A nanobody against RPABC1

The target was RPABC1, a subunit of DNA-directed RNA polymerases I, II and III.

Target sequence: MDDEAETYKLWRIRKTVLQMCHDRGYLVSQDELDQSLEQFKGVFGDKPSEGKPARSQLIVMVAHNDDPTDTLIVQFPDNPKIGVDPIKGFFKKMQGDAKNARIPHSILVVQIGLTPAARELIGELQNKKFSFEVFLESELLINITEHHLVPKHVILTPEEKQELLNR

Starting nanobody, numbered sequentially along the chain: QVQLQESGGGLVQPGGSLRLSCAASGSISSNYMMGWYRQAPGKQRELVAAIAIGGILRYADSVKGRFTISRDNAKNTVYLQMNSLKPEDTAVYYCTAFDIEDLRYYWGQGTQVTVSS

This is the structural model for those sequences.
Amino acid sequence: MDDEAETYKLWRIRKTVLQMCHDRGYLVSQDELDQSLEQFKGVFGDKPSEGKPARSQLIVMVAHNDDPTDTLIVQFPDNPKIGVDPIKGFFKKMQGDAKNARIPHSILVVQIGLTPAARELIGELQNKKFSFEVFLESELLINITEHHLVPKHVILTPEEKQELLNR
Amino acid sequence: QVQLQESGGGLVQPGGSLRLSCAASGSISSNYMMGWYRQAPGKQRELVAAIAIGGILRYADSVKGRFTISRDNAKNTVYLQMNSLKPEDTAVYYCTAFDIEDLRYYWGQGTQVTVSS
């Protein structure tokens, strides 16, 4: 509600996301890791109620230091609660096609949560060699001064194959 | 459809310099990242440098301090100034662009850089 509080929240969440990407071996610059609140406001704005930033502008796209085909995208959907249709759309874009490279790893940062149907769909997607993780914003808020982050996130592997060929 | 065209590669002695350019043509949204990857013979493609969202610069550790990425938005062109070149920098260098609205990743055809005495 309050633009100042929301701006601070978005800055902290994005900072946590960037640190997480870095810890997983993706190339993130030190400037991104150390971005101050004032620098964040300069890049993205401080009026989220007016779309500054729009949540779509907070996207992070990184490649792994050791394998440039290992790309990770982090998205901040506009919808507070995410249903099936947005998930299908994201998955379709991540799969690529004849002209566009596949993006094998994605993270969604959701505001309130997922519908039960969306949660079930994400479970199905894990069985197709696509890493699709979901974090609530509340899970990514961290006390920067202590930095005792043990994020609780779903690391989804495609190893348990339950193919639903009855679609 | 976005097309990327690299230029500026060539043969250079160790310690020399080259400047690569990559011009983007076609329709691309106003929000995109640009960067450079390279691939040496027999090796996997690796990230060299990128301009992240918000204009923040990323560099691989192996090139930090020697390479500088920059961008001319009026020309939709990204540059890679490569100084103090080493034989290990020999590779095909690929320009990339990522359109964050479409979630589409575009690659150039590559330009050869060879560093040898």

Every structure and effect reported here comes from a computed prediction of the interface, not from measurement.

1. With valine in place of Gly54 in CDR2 and phenylalanine in place of Leu103 in CDR3, the binder was predicted to hold the target less firmly. Gly54 had grazed the target's Val43, while Leu103 had rested against its Ile73, Gln75 and Lys93. No reliable pose emerged, leaving the cause unclear, and the starting design remained the reference.

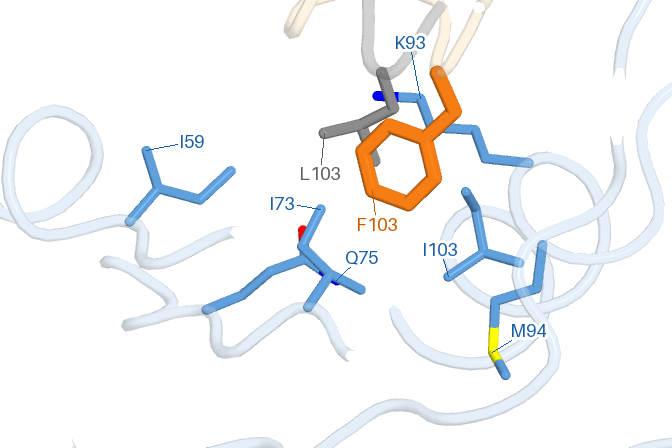
Phenylalanine in place of Leu103 near target Ile73, Gln75 and Lys93, with the old side chain gray, the new one orange and target residues blue. Here and below, any dashes link polar atoms that lie close in one sampled model; the text follows the consensus of the predictions, so the two can differ.

2. On the next prediction, asparagine in place of Met33 in CDR1 and leucine in place of Tyr105 in CDR3 would make binding about the same. Both original residues had leaned on Met61, in a target strand. Asn33 made no consistent contact and Leu105 only brushed it, while the binder's Arg58 gained packing against target Ser29, perhaps compensating. The reference stood.

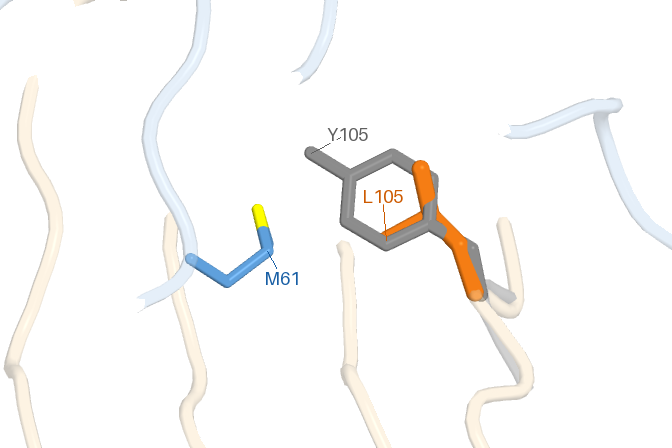
Leucine in place of Tyr105, beside target Met61.

3. Per the model, leucine in place of Tyr59 in CDR2, with tryptophan in place of Ile100 in CDR3, probably lowered affinity. Tyr59 had only skimmed the target's Leu27, and Ile100 had made a hydrophobic contact with its loop residue Ile59. The variant could not be placed with confidence and was dropped.

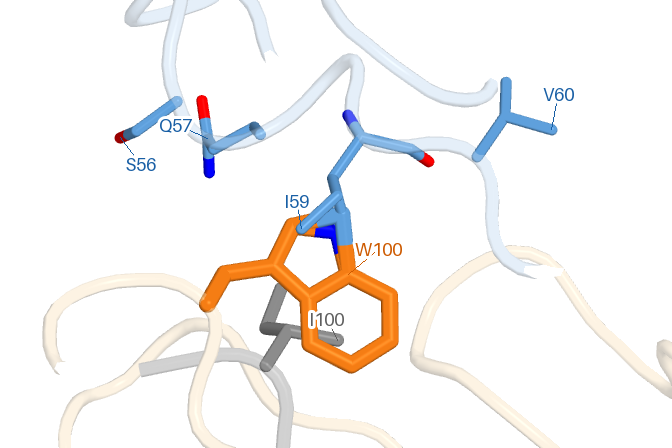
Tryptophan in place of Ile100, near target Gln57 and Ile59.

4. The modeled complex suggested that aspartate in place of Tyr59 and lysine in place of Ile100 loosened binding relative to the reference. A charge is a poor partner for the target's Ile59, but the pose was again uncertain, and losing the binder's Tyr59 could equally explain both this variant and the last. Neither mutation was kept.

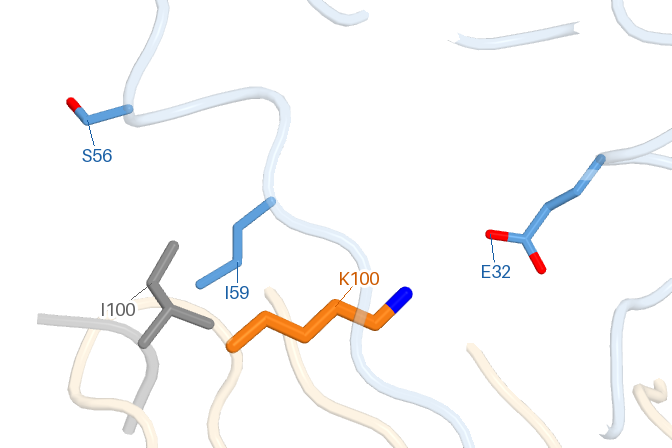
Lysine in place of Ile100, near target Ser56 and Ile59.

5. For leucine in place of Ile56 in CDR2 and asparagine in place of Asp102 in CDR3, the model indicated improved binding. Leu56 lay against Glu32, on a target helix, as isoleucine had, and residue 102 still just reached the target's Lys93. These contacts did not explain the gain. The variant became the reference.

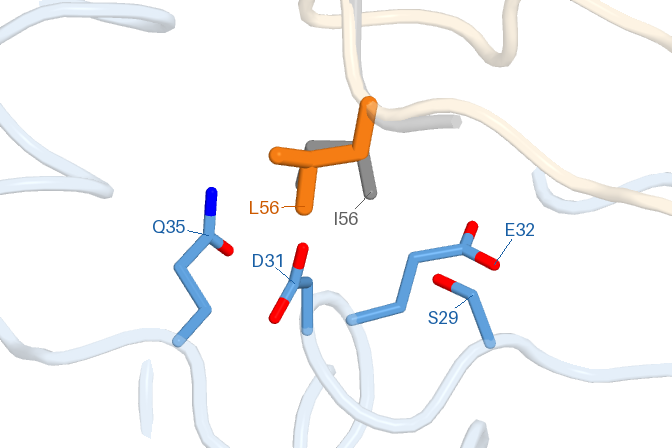
Leucine in place of Ile56, near target Asp31 and Glu32.

6. With histidine in place of Leu103 and tryptophan in place of Tyr105, the binder was predicted to hold the target far less firmly. The old side chains had covered the target's Ile73, Lys93 and Met61. Polar histidine may have suited that largely greasy surface poorly, although without a dependable pose this was conjecture. The reference was unchanged.

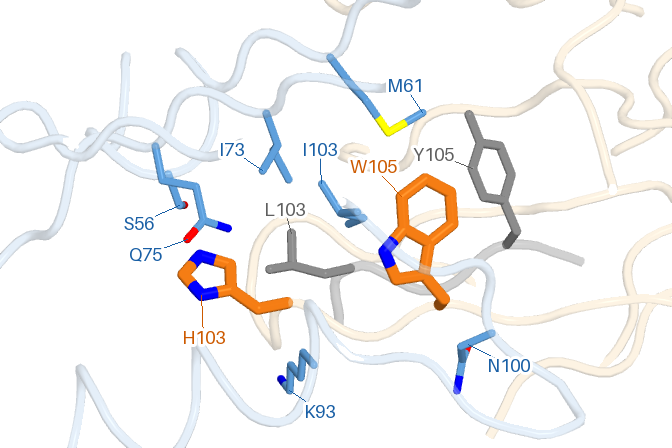
Histidine in place of Leu103 and tryptophan in place of Tyr105, with target Met61, Ile73 and Lys93.

7. Phenylalanine in place of Met33 and tyrosine in place of Ile100 would, by prediction, make binding stronger. Phe33 packed against target Met61, which Met33 now only grazed, and Tyr100 preserved the contact with target Ile59. The binder's Tyr105 gained a hydrogen bond to target Thr71, while its Leu103 left target Ile73. Aromatic faces plausibly suited these nonpolar partners, though the credit could not be divided. Both mutations entered the reference.

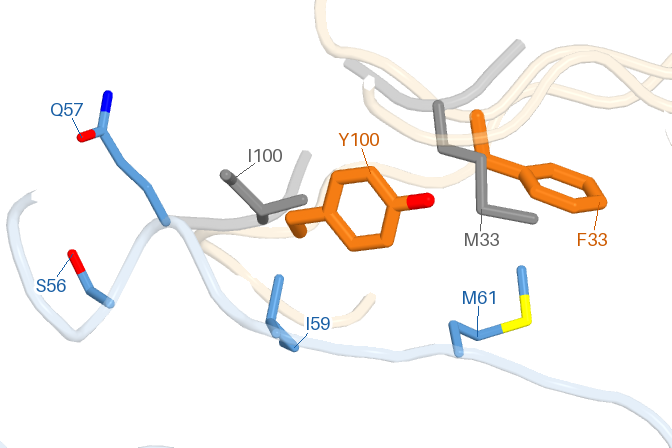
Tyrosine in place of Ile100 and phenylalanine in place of Met33, with target Ile59 and Met61.

8. According to the model, aspartate in place of Glu101 in CDR3 and phenylalanine in place of Leu103 probably lowered affinity sharply. Residue 101 kept its backbone hydrogen bond to target Lys93. Whereas Leu103 had packed against that lysine alone, Phe103 also reached the target's Ile59, Ile73, Gln75, Met94 and Ile103. In CDR2, however, Ile53 lost target Phe44 and Leu56 lost target Asp31. The contacts gave no clear account of so large a fall, and the variant was dropped.

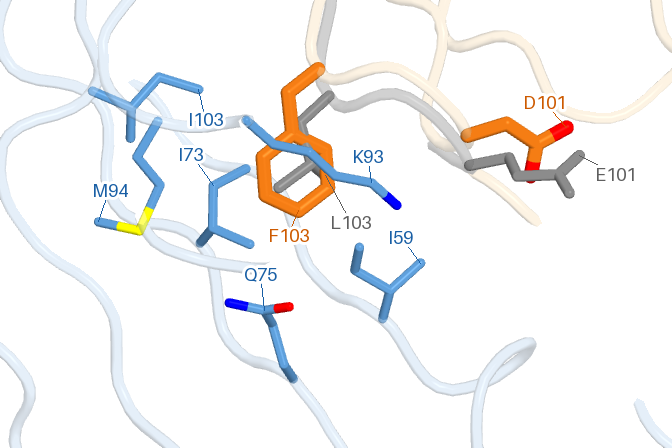
Phenylalanine in place of Leu103 and aspartate in place of Glu101, with target Ile73, Lys93 and Met94.

9. Modeling suggested that methionine in place of Leu57, asparagine in place of Tyr59, isoleucine in place of Phe98 and histidine in place of Tyr105 together loosened binding greatly. Leu57 had made a backbone hydrogen bond to target Ser29, and CDR3's Phe98 had spanned the target's Met61, Ile73 and Ile103, with Tyr105 also on Met61. Reduced hydrophobic cover was one possible cause, but no trustworthy pose resulted. The reference stayed.

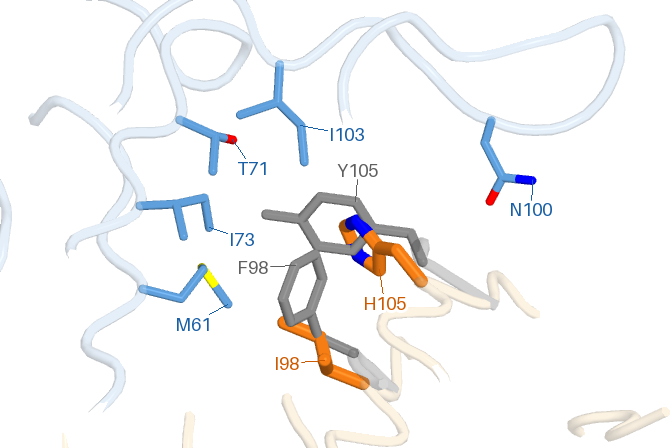
Histidine in place of Tyr105 and isoleucine in place of Phe98, laid onto the earlier pose near target Met61, Thr71 and Ile73.

10. For tryptophan in place of Ile53 and valine in place of Phe98, the prediction was severely impaired binding. Ile53 had sat against the target's Phe44 and Ile59, where tryptophan might have been too bulky, and valine could hardly span the patch under Phe98. With the pose unresolved, both remained guesses, and neither mutation was retained.

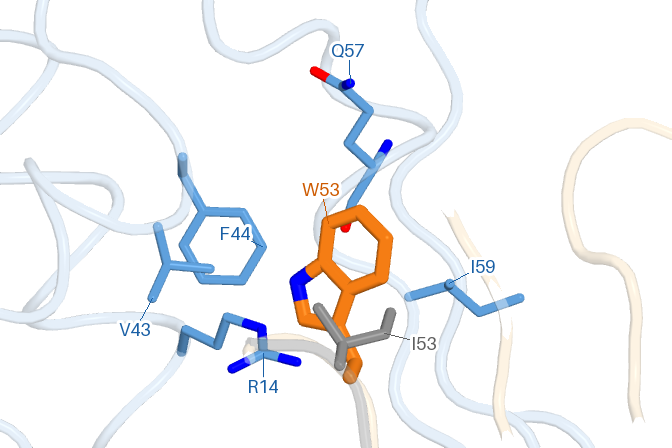
Tryptophan in place of Ile53, laid onto the earlier pose near target Phe44 and Ile59.

11. With leucine in place of Tyr59 and isoleucine in place of Leu103, the modeled binder held the target less firmly. Ile103 added target Ile73 to the Lys93 contact, but Leu59 found no stable partner. The binder's Tyr105 also lost its hydrogen bond to target Thr71, and Leu56 its contact with target Asp31. Those losses may have outweighed the gain, and the reference stood.

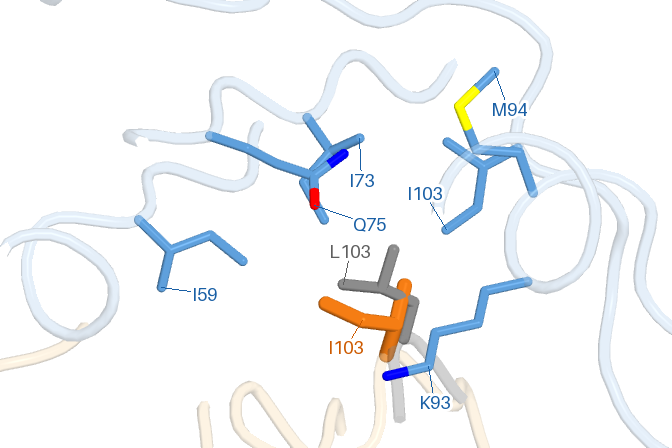
Isoleucine in place of Leu103, near target Ile73 and Lys93.

12. On this prediction, aspartate in place of Glu101, threonine in place of Asn102, phenylalanine in place of Leu103 and tryptophan in place of Tyr105 would make binding stronger. Phe103 spread over the same patch as in variant 8, with the same CDR2 losses, and Thr102 merely brushed target Lys93. Trp105 stayed on target Met61, trading the hydrogen bond to Thr71 for a backbone one to the target's Asn100. Only Thr102 and Trp105 distinguished this from variant 8, so one or both reversed that outcome, perhaps by seating CDR3 better. All four joined the reference.

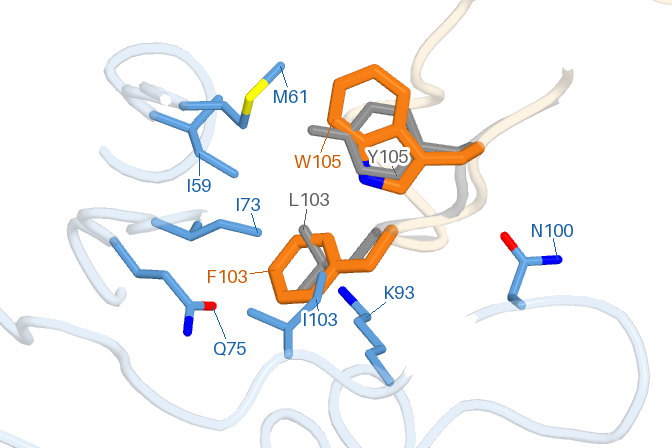
Phenylalanine in place of Leu103 and tryptophan in place of Tyr105, with target Met61, Ile73, Lys93 and Asn100.

13. Per the model, tyrosine in place of Arg58 in CDR2 and leucine in place of Phe103 probably cut affinity steeply. Arg58 had formed a salt bridge with target Glu32 and a hydrogen bond to the backbone of target Met61; tyrosine kept only the packing against Ser29. Leu103 retained just the target's Lys93 and Met94. The backbone hydrogen bonds of the binder's Leu57 and Trp105 also disappeared, and new contacts elsewhere apparently did not compensate. The variant was dropped.

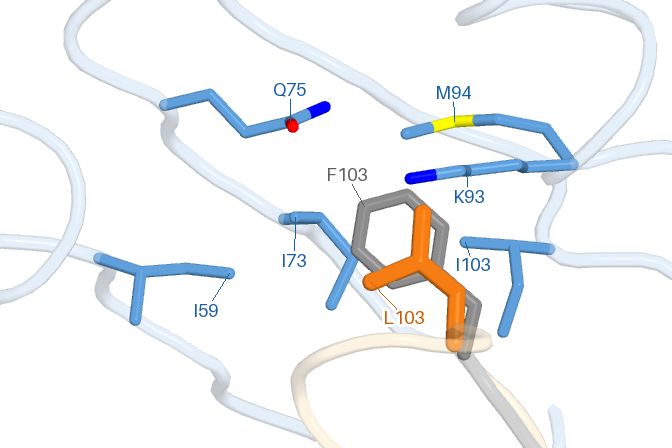
Leucine in place of Phe103, among target Ile73, Lys93 and Met94.

14. The modeled complex suggested that proline in place of Ile53 and alanine in place of Gly54 loosened binding. Pro53 gave up light contacts with the target's Arg14, Gln57 and Ile59, while Ala54 brushed its Phe44 as well as Val43. Both mutations restrict the backbone, which may have mattered more than these small changes. The reference held.

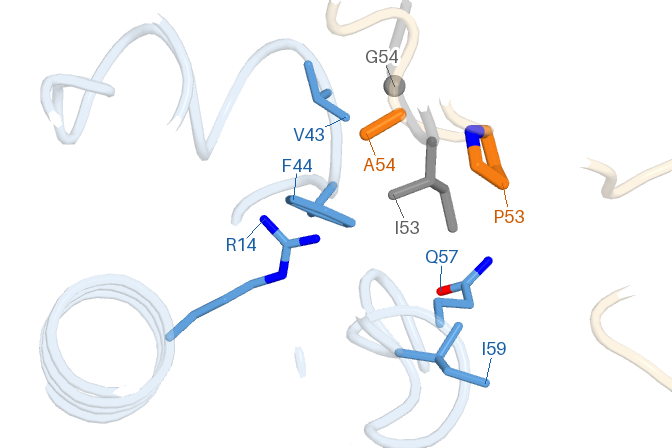
Proline in place of Ile53 and alanine in place of Gly54, near target Val43, Phe44 and Ile59.

15. For valine in place of Leu56 and asparagine in place of Asp99 in CDR3, the computed result was improved binding. Val56 still rested on target Glu32, residue 99 had no lasting contact in either form, and framework Tyr37 lost its packing against target Pro68. Nothing in these contacts explained the gain. Both mutations were carried forward.

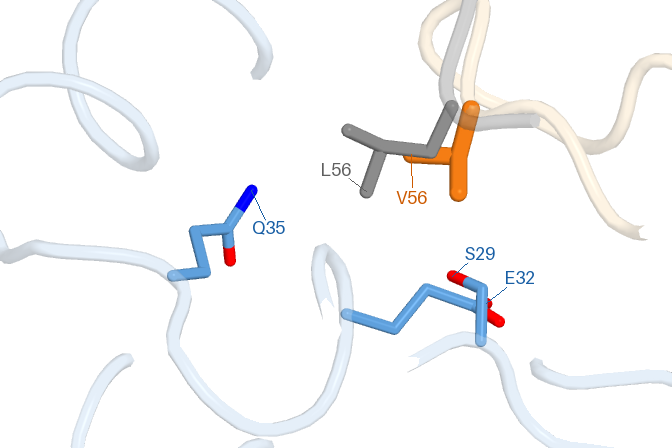
Valine in place of Leu56, near target Ser29 and Glu32.

That variant was the best overall, with a confidently modeled interface and predicted binding far stronger than at the start. It carried Phe33, Val56, Asn99, Tyr100, Asp101, Thr102, Phe103 and Trp105.

Final sequence: QVQLQESGGGLVQPGGSLRLSCAASGSISSNYFMGWYRQAPGKQRELVAAIAIGGVLRYADSVKGRFTISRDNAKNTVYLQMNSLKPEDTAVYYCTAFNYDTFRWYWGQGTQVTVSS

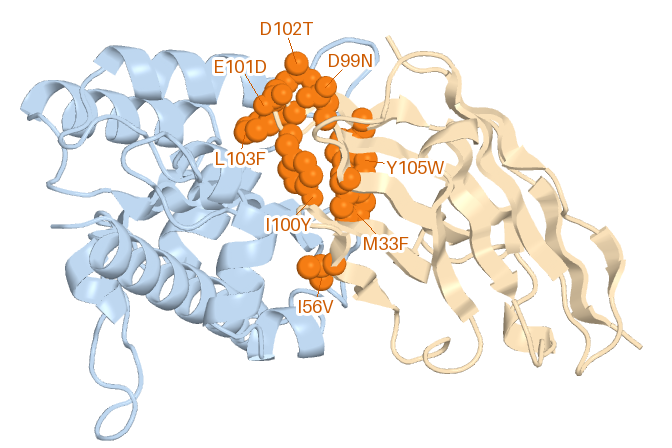
The final complex, with the target pale blue, the binder pale orange and side chains that differ from the start as orange spheres.

For this target, the predictions favored aromatic cover of the hydrophobic surface around its Ile59, Met61 and Ile73. The binder supplied Phe33, Phe98 and Trp105 against Met61, Tyr100 against Ile59, and Phe103 across Ile73 and its neighbors, although Phe103 appeared in an improved design only alongside Thr102 and Trp105. In CDR2 they favored a modest aliphatic residue at 56 and arginine at 58 to pair with target Glu32, with backbone hydrogen bonds from binder positions 57, 101 and 105 completing the interface. They disfavored variants that shrank Phe98, replaced Ile53, Gly54, Arg58 or Tyr59, or put lysine or tryptophan at 100 or histidine at 103. No mutation was tried alone, so these preferences apply most safely to the combinations examined.